Editing a minibinder against an HxlR family transcriptional regulator

The binder covers a mostly helical surface on a bacterial transcriptional regulator of the HxlR family. This surface mixes nonpolar side chains, including phenylalanine, proline, leucine and methionine, with charged ones such as glutamate and lysine.

Target sequence: MATQQKSLCPINLALEVFGDRWSLLIVRDMMFAGKRHFREFLQSEEGISSNILTERLGKLVECGVLGKTDDPTHKQKAIYSLTPMGIDLLPVVTQIGIWGRKHTAATKASGAPAAALEKGGPPLQKKMRASLRKAHLGRADTA

Starting binder, 88 residues: SERLREFLRQLAGIEKAFAANRGEYLPVFSLLWDLSVVGMRVERHEAALPEPSEEERRLLEEFKRRAGALRDKIINNWLDQVAKDEAQ

In silico complex, binder last:
């Protein structure tokens, strides 16, 4: 199959990873809702189908955003984790939420997490990054 | 209605979890996230009630009051924690 030569612009290359409808919502749910299992991701407010979720999780594992481990006590309950590459998406998800709160139909309730991230700024994001590293990589990120 | 009482039970669960986790960053942020999700569900439910009964009005008011207070408590406590940690 012939493929179109793609741009090496870093923005374009990043969009090849997470520029679809669902990838950043999956990452959001892992970061902020603590979701780790397939069935948890299916319960998103946005209503992802199981076929799309299967494909998107597979892509995110293949490109290195997520890791996947089997649950030795429950063979059908694979656990998804953010990698360091995936955790580096925290500022991206944050800025998307802040932009969405400002420019779209978000309400006071729905926009509250984005408002808190904006108000807490870089000091908060550092603490949240350390917590994500502990939860997903199994280590404390102490300064 | 039964749906509004369920939303209030979910809110009570978040209130309890916040009391138990006040010193944490990510778990507390996840509670704020959970609160925003329940809030969106209540907003959607309210939009489907063009003529709420007196009981429905009371339950909606209770939810909004408690949810707003909890949101403010979570945000303020959490930002204070960040400020204290940065001062050290």
């Amino acid at each position: 199959m012939a493929t179109q030569q793609k741009s090496l612009c870093p923005i374009n290359l990043a969009l090849e990873v997470f520029g679809d409808r669902w990838s950043l919502l999956i990452v959001r749910d892992m970061m902020f809702a603590g979701k780790r299992h397939f069935r948890e991701f299916l319960q998103s407010e946005e209503g992802i189908s199981s076929n799309i979720l299967t494909e998107r999780l597979g892509k995110l594992v293949e490109c290195g955003v997520l890791g996947k481990t089997d649950d030795p006590t429950h063979k059908q309950k694979a656990i998804y984790s953010l990698t360091p590459m995936g955790i580096d998406l925290l500022p991206v998800v944050t800025q998307i939420g802040i932009w969405g709160r400002k420019h779209t139909a978000a309400t006071k309730a729905s926009g509250a997490p984005a408002a808190a991230l904006e108000k807490g700024g870089p000091p908060l994001q550092k603490k949240m990054r350390a917590s994500l590293r502990k939860a997903h990589l199994g280590r404390a990120d102490t300064a | 209605s039964e749906r509004l009482r369920e939303f209030l039970r979910q809110l009570a669960g978040i209130e309890k979890a916040f009391a138990a986790n006040r010193g944490e960053y990510l778990p507390v942020f996840s509670l704020l996230w959970d609160l925003s999700v329940v809030g969106m569900r209540v907003e959607r439910h309210e939009a489907a009630l063009p003529e709420p009964s007196e009981e429905e009005r009371r339950l909606l008011e209770e939810f909004k009051r408690r949810a707003g207070a909890l949101r403010d408590k979570i945000i303020n406590n959490w930002l204070d924690q960040v400020a204290k940690d940065e001062a050290q």

The binder's second helix lays Leu26, Phe29, Leu32 and Trp33 across a patch that includes target Phe32, Pro113 and Met128, while its Arg41 and Arg44 pair with target Glu45. Its third helix follows the target from Ala112 to Met128. Each round edits the baseline, meaning the best design so far. All structures and binding effects here are computed, and only experiments could confirm them.

Round 1 changes isoleucine 75 to valine, and predicted affinity is essentially unchanged. Either side chain on the third helix only grazes target Ala116, so the lost methyl group probably contributes little. The baseline keeps isoleucine.

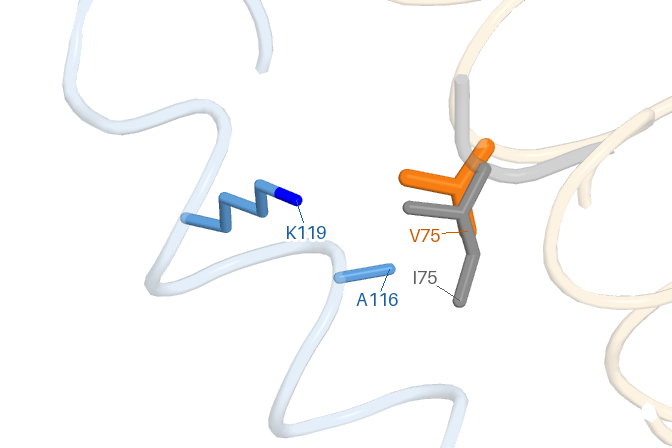
Isoleucine 75 to valine, with the old side chain in gray, the new one in orange, and target Ala116 and Lys119 in blue. These views use one predicted model apiece and draw its polar contacts as dashes; the description keeps to bonds found in a majority of the models.

Round 2 changes glutamate 43 to aspartate and aspartate 85 to asparagine. Predicted affinity is lower. On the second helix, the shorter Asp43 still hydrogen-bonds to target Thr107 but no longer rests against it. Asn85, on the third, stays against target Lys127 without a negative charge to complement it. Either loss could matter, and neither edit is kept.

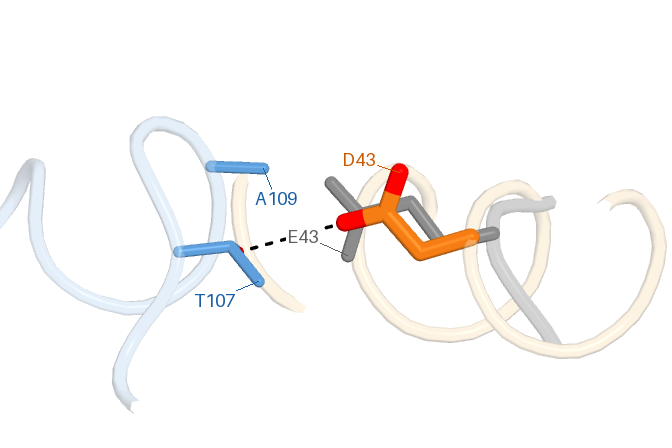
Glutamate 43 to aspartate, beside target Thr107 and Ala109.

With valine 37 to leucine and aspartate 85 to phenylalanine, the round 3 design is expected to be a much weaker binder. Leu37 loses the contact that valine makes with target Glu45, and Phe85 offers target Lys127 a neutral ring in place of an acid. New hydrogen bonds from binder Ser36 to the backbone of target Ala109 and Ser110 evidently do not compensate. The edits are dropped, their separate costs unknown.

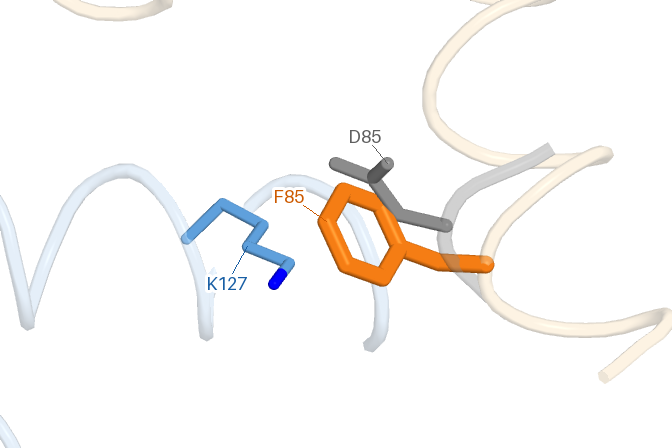
Aspartate 85 to phenylalanine, beside target Lys127.

Round 4 combines phenylalanine 29 to tyrosine with tryptophan 78 to tyrosine, leaving predicted affinity about level. Tyr29 keeps the ring's place among target Phe32, Pro113, Leu117 and Met128 and adds a hydrogen bond to the Pro113 backbone. The smaller Tyr78 retains target Leu124 but gives up Ala116 and Met128. A gain may offset a loss, or both edits may be neutral. The baseline stands.

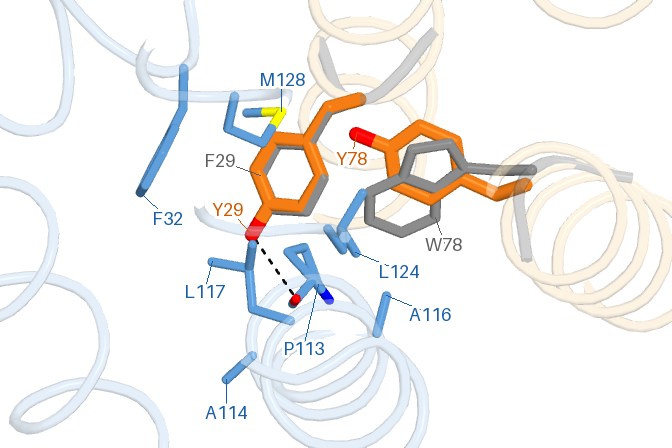
Phenylalanine 29 to tyrosine and tryptophan 78 to tyrosine, among target residues including Phe32, Pro113, Leu124 and Met128.

Round 5 changes serine 30 to glutamine, and the design is expected to be a stronger binder. Ser30, on the second helix, hydrogen-bonds to the backbone of target Phe32. Glutamine bonds instead to the backbone of target Met31 and lies against target Phe32, so its extra length plausibly lets it combine a polar contact with packing. Elsewhere, binder Asp85 gains a salt bridge with target Lys127. Gln30 enters the baseline.

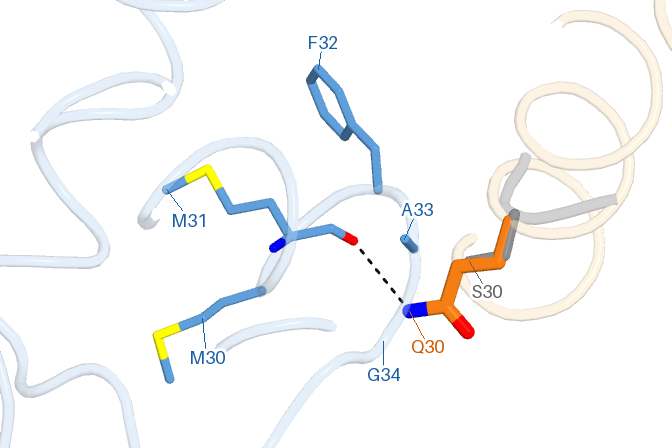
Serine 30 to glutamine, along target Met30 through Gly34.

In round 6, glycine 68 to alanine makes no appreciable difference to predicted affinity. Alanine generally suits a helix better than glycine, but neither residue maintains contact with the target from this spot on the third helix. Glycine stays.

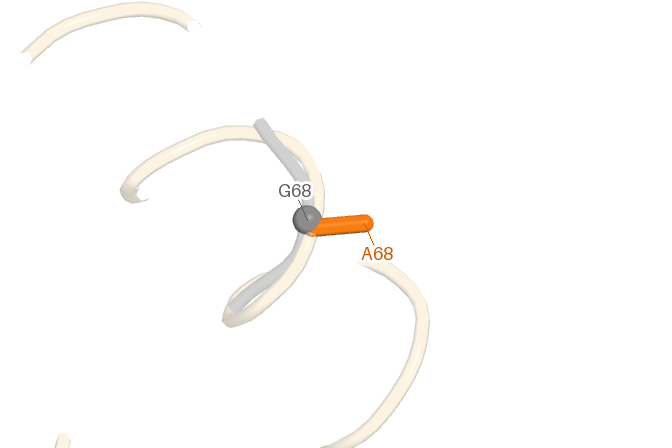
Glycine 68 to alanine, with no target residue near enough to draw.

Round 7 pairs leucine 32 to alanine with methionine 40 to phenylalanine, and predicted affinity is much lower. Binder Leu32 covers target Ala112 and Pro113, which alanine seems too short to reach. Further along the second helix, Met40 meets target Ser110, whereas Phe40 only brushes target Glu45. Binder Gln30 also loses its bond to the target backbone, and binder Ile75 comes away from target Ala116. Lost packing is a likely cause, though it cannot be assigned to one edit. Both are discarded.

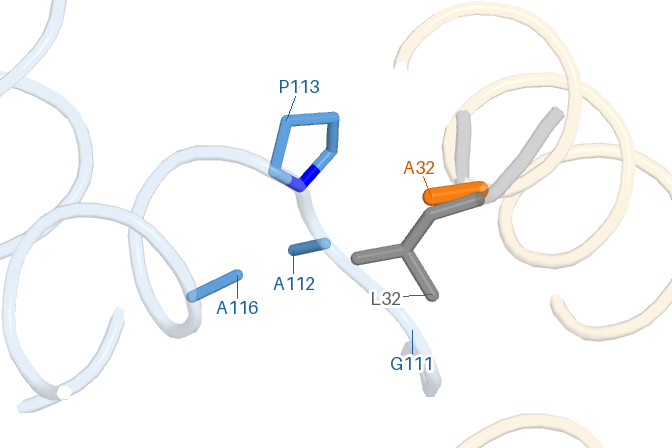
Leucine 32 to alanine, facing target Gly111, Ala112, Pro113 and Ala116.

Round 8 brings leucine 26 to lysine and arginine 41 to tyrosine. This design is expected to bind far more weakly. Leu26 nestles among target Met128, Ser131 and Leu132, a largely nonpolar patch that the charged lysine leaves for target Ala135. Tyr41 touches and hydrogen-bonds to target Glu45 but cannot reproduce arginine's salt bridge. Binder Gln30 trades its contacts for one with target Ala33, and binder Val37 loses target Glu45. Either edit could explain the drop, and the baseline is unchanged.

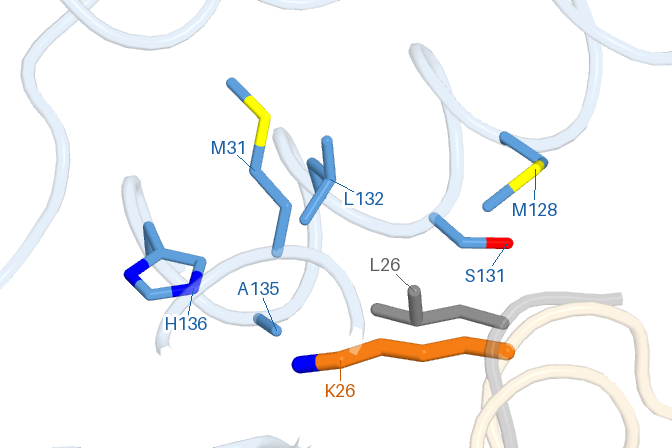
Leucine 26 to lysine, near target Met128, Ser131, Leu132 and Ala135.

Round 9 changes lysine 16 to glutamate and tryptophan 78 to leucine, and predicted affinity is much higher. Position 16, on the first helix, has no lasting target contact with either charge. Trp78 lies against target Ala116 and Leu124, while leucine only skims Leu124. Binder Arg71 gains contact with target Lys108, but the contacts do not explain so large an improvement. Reduced bulk might help the helices settle, or the charge reversal might act at a distance. Both edits join the baseline, and neither can take sole credit.

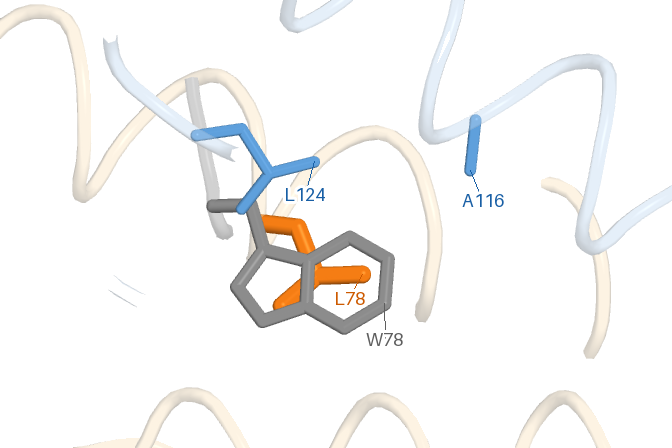
Tryptophan 78 to leucine, beside target Ala116 and Leu124.

Glutamine 30 to tryptophan, in round 10, is expected to bind about as well as the baseline. Tryptophan preserves the hydrogen bond to the backbone of target Met31 and spreads from target Phe32 onto Ala33 and Gly34. The wider coverage brings no evident benefit, so Gln30 remains.

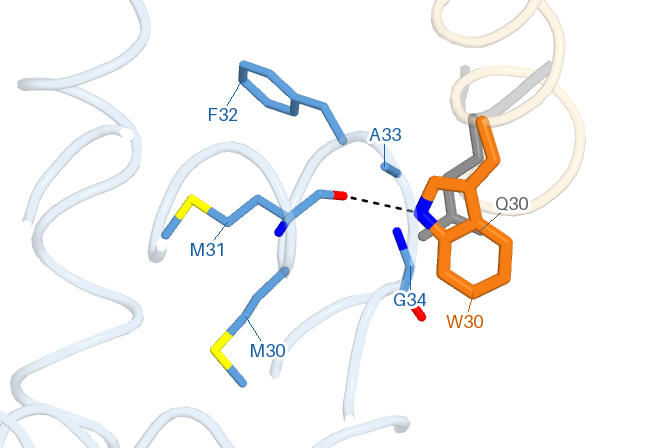
Glutamine 30 to tryptophan, along target Met30 through Gly34.

Round 11 changes leucine 79 to tryptophan, and predicted affinity falls. From the third helix, leucine leans on target Lys119, and tryptophan touches both Lys119 and Gly120. No lost contact explains the result, although the large ring may be awkward to accommodate so near the target backbone. Leucine is retained.

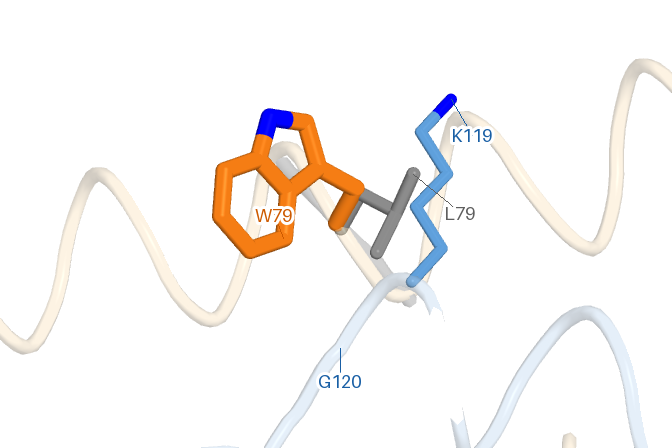
Leucine 79 to tryptophan, beside target Lys119 and Gly120.

In round 12, leucine 32 to proline and glutamate 86 to aspartate give a much lower predicted affinity. Binder Pro32 loses leucine's hold on target Ala112 and Pro113, and the shorter Asp86 scarcely reaches target Pro123, where glutamate rests. Binder Leu26 and Arg71 also lose target Met128 and Lys108, respectively. Proline lacks the backbone amide hydrogen used in helical bonding, so distortion of the second helix may contribute. Neither edit goes forward.

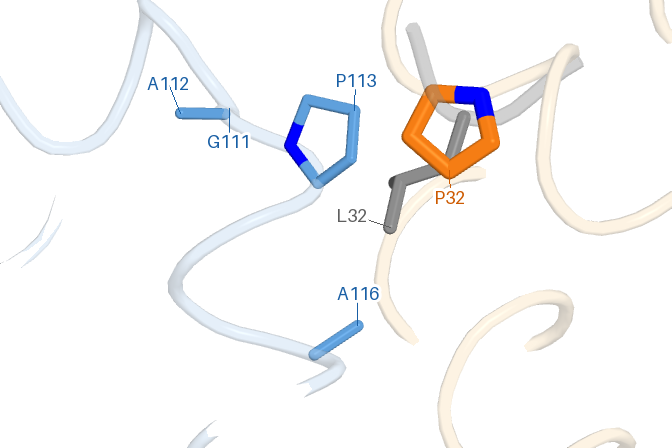
Leucine 32 to proline, facing target Gly111, Ala112, Pro113 and Ala116.

Round 13 combines leucine 32 to phenylalanine with leucine 79 to proline, and a much weaker binder is expected. The new ring keeps target Ala112 and Pro113 and adds Ala116, while Pro79 leaves target Lys119 and hardly meets Gly120. Binder Ile75 and Asn76 pick up Lys119, and binder Ser36 bonds to the backbone of target Ala109. However, binder Leu26, Arg41 and Asp85 lose packing against target Met128, Glu45 and Lys127, respectively. This rearrangement could reflect proline disturbing the third helix, though phenylalanine may share the blame. The baseline keeps both leucines.

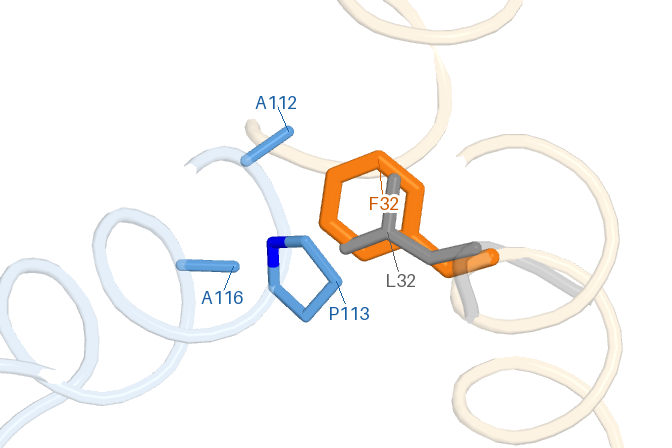
Leucine 32 to phenylalanine, facing target Ala112, Pro113 and Ala116.

Round 14 changes serine 36 to asparagine. Predicted affinity is lower. Serine sits against target Pro113, and asparagine reaches target Ser110 as well. Meanwhile, binder Glu43 loses both its hydrogen bond and its packing with target Thr107, and binder Arg71 loses target Lys108. The larger side chain may nudge this part of the interface apart. Ser36 stays.

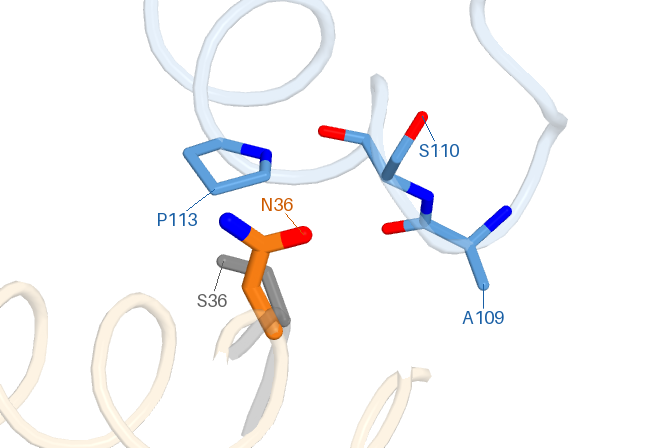
Serine 36 to asparagine, near target Ala109, Ser110 and Pro113.

With valine 82 to tryptophan, the round 15 design is expected to be a weaker binder. Valine, on the third helix, fits against target Pro123 and Leu124. Tryptophan keeps only Pro123, which binder Glu86 then ceases to touch, suggesting that a compact side chain fits here more comfortably. The edit is set aside.

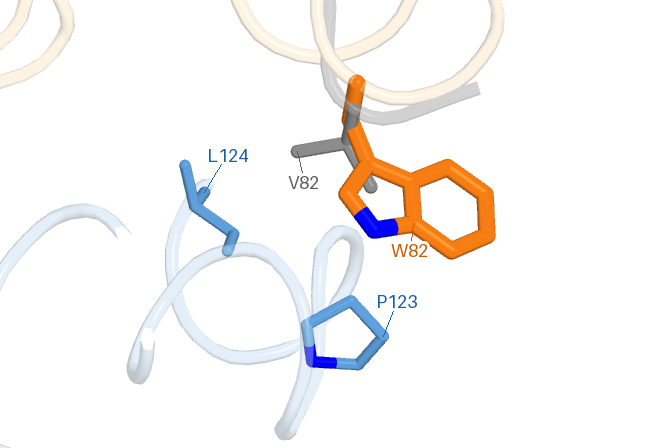
Valine 82 to tryptophan, beside target Pro123 and Leu124.

Round 16 changes glutamine 30 to alanine and proline 50 to glycine, and predicted affinity holds roughly steady. Ala30 gives up the hydrogen bond to target Met31 and only grazes target Phe32. Position 50 lies in a binder loop and has no persistent target contact before or after. The contacts do not explain why losing glutamine is tolerated, and compensation by the loop edit is only a possibility. Neither edit is adopted.

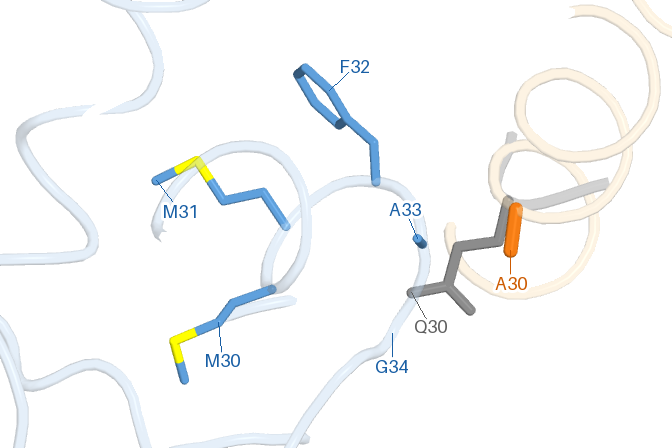
Glutamine 30 to alanine, along target Met30 through Gly34.

The best design overall comes from round 9 and carries lysine 16 to glutamate, serine 30 to glutamine and tryptophan 78 to leucine. Its predicted affinity is much higher than that of the starting binder, and its interface is modelled with confidence.

Final sequence: SERLREFLRQLAGIEEAFAANRGEYLPVFQLLWDLSVVGMRVERHEAALPEPSEEERRLLEEFKRRAGALRDKIINNLLDQVAKDEAQ

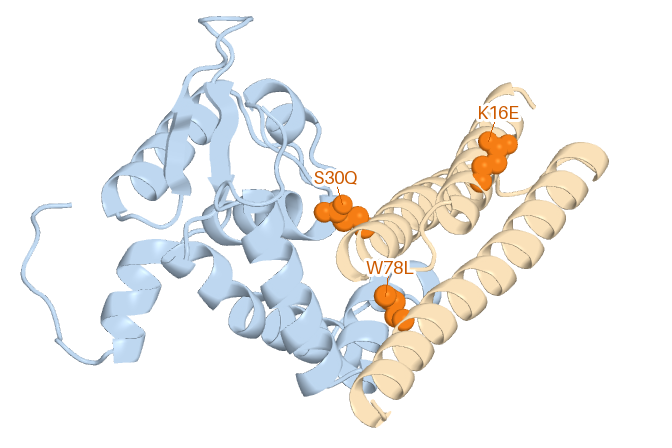
The final complex, with the target in pale blue, the binder in pale orange and side chains that differ from the start as orange spheres.

For this target, the predictions favor a nonpolar face on the binder's second helix. Leu26 meets target Met128 and Leu132, Leu32 covers target Ala112 and Pro113, and the rings of Phe29 and Trp33 span target Phe32 and Pro113, although Trp33 is never varied. Around that face they favor complementary polar groups: arginines at 41 and 44 for target Glu45, glutamate at 43 for target Thr107, and aspartate at 85 for target Lys127. Much of this rests on contacts and paired edits, so individual contributions remain uncertain.

At binder position 30, glutamine is favored over serine, with tryptophan comparable and alanine tolerated alongside a loop edit. Glu16 and Leu78 are favored as a pair. The predictions prefer a small serine at 36, leucine at 79 and compact valine at 82 to the larger replacements tried. They discourage designs that put proline in the contacting helices, strip or charge the nonpolar face, or remove the charges facing target Glu45 and Lys127.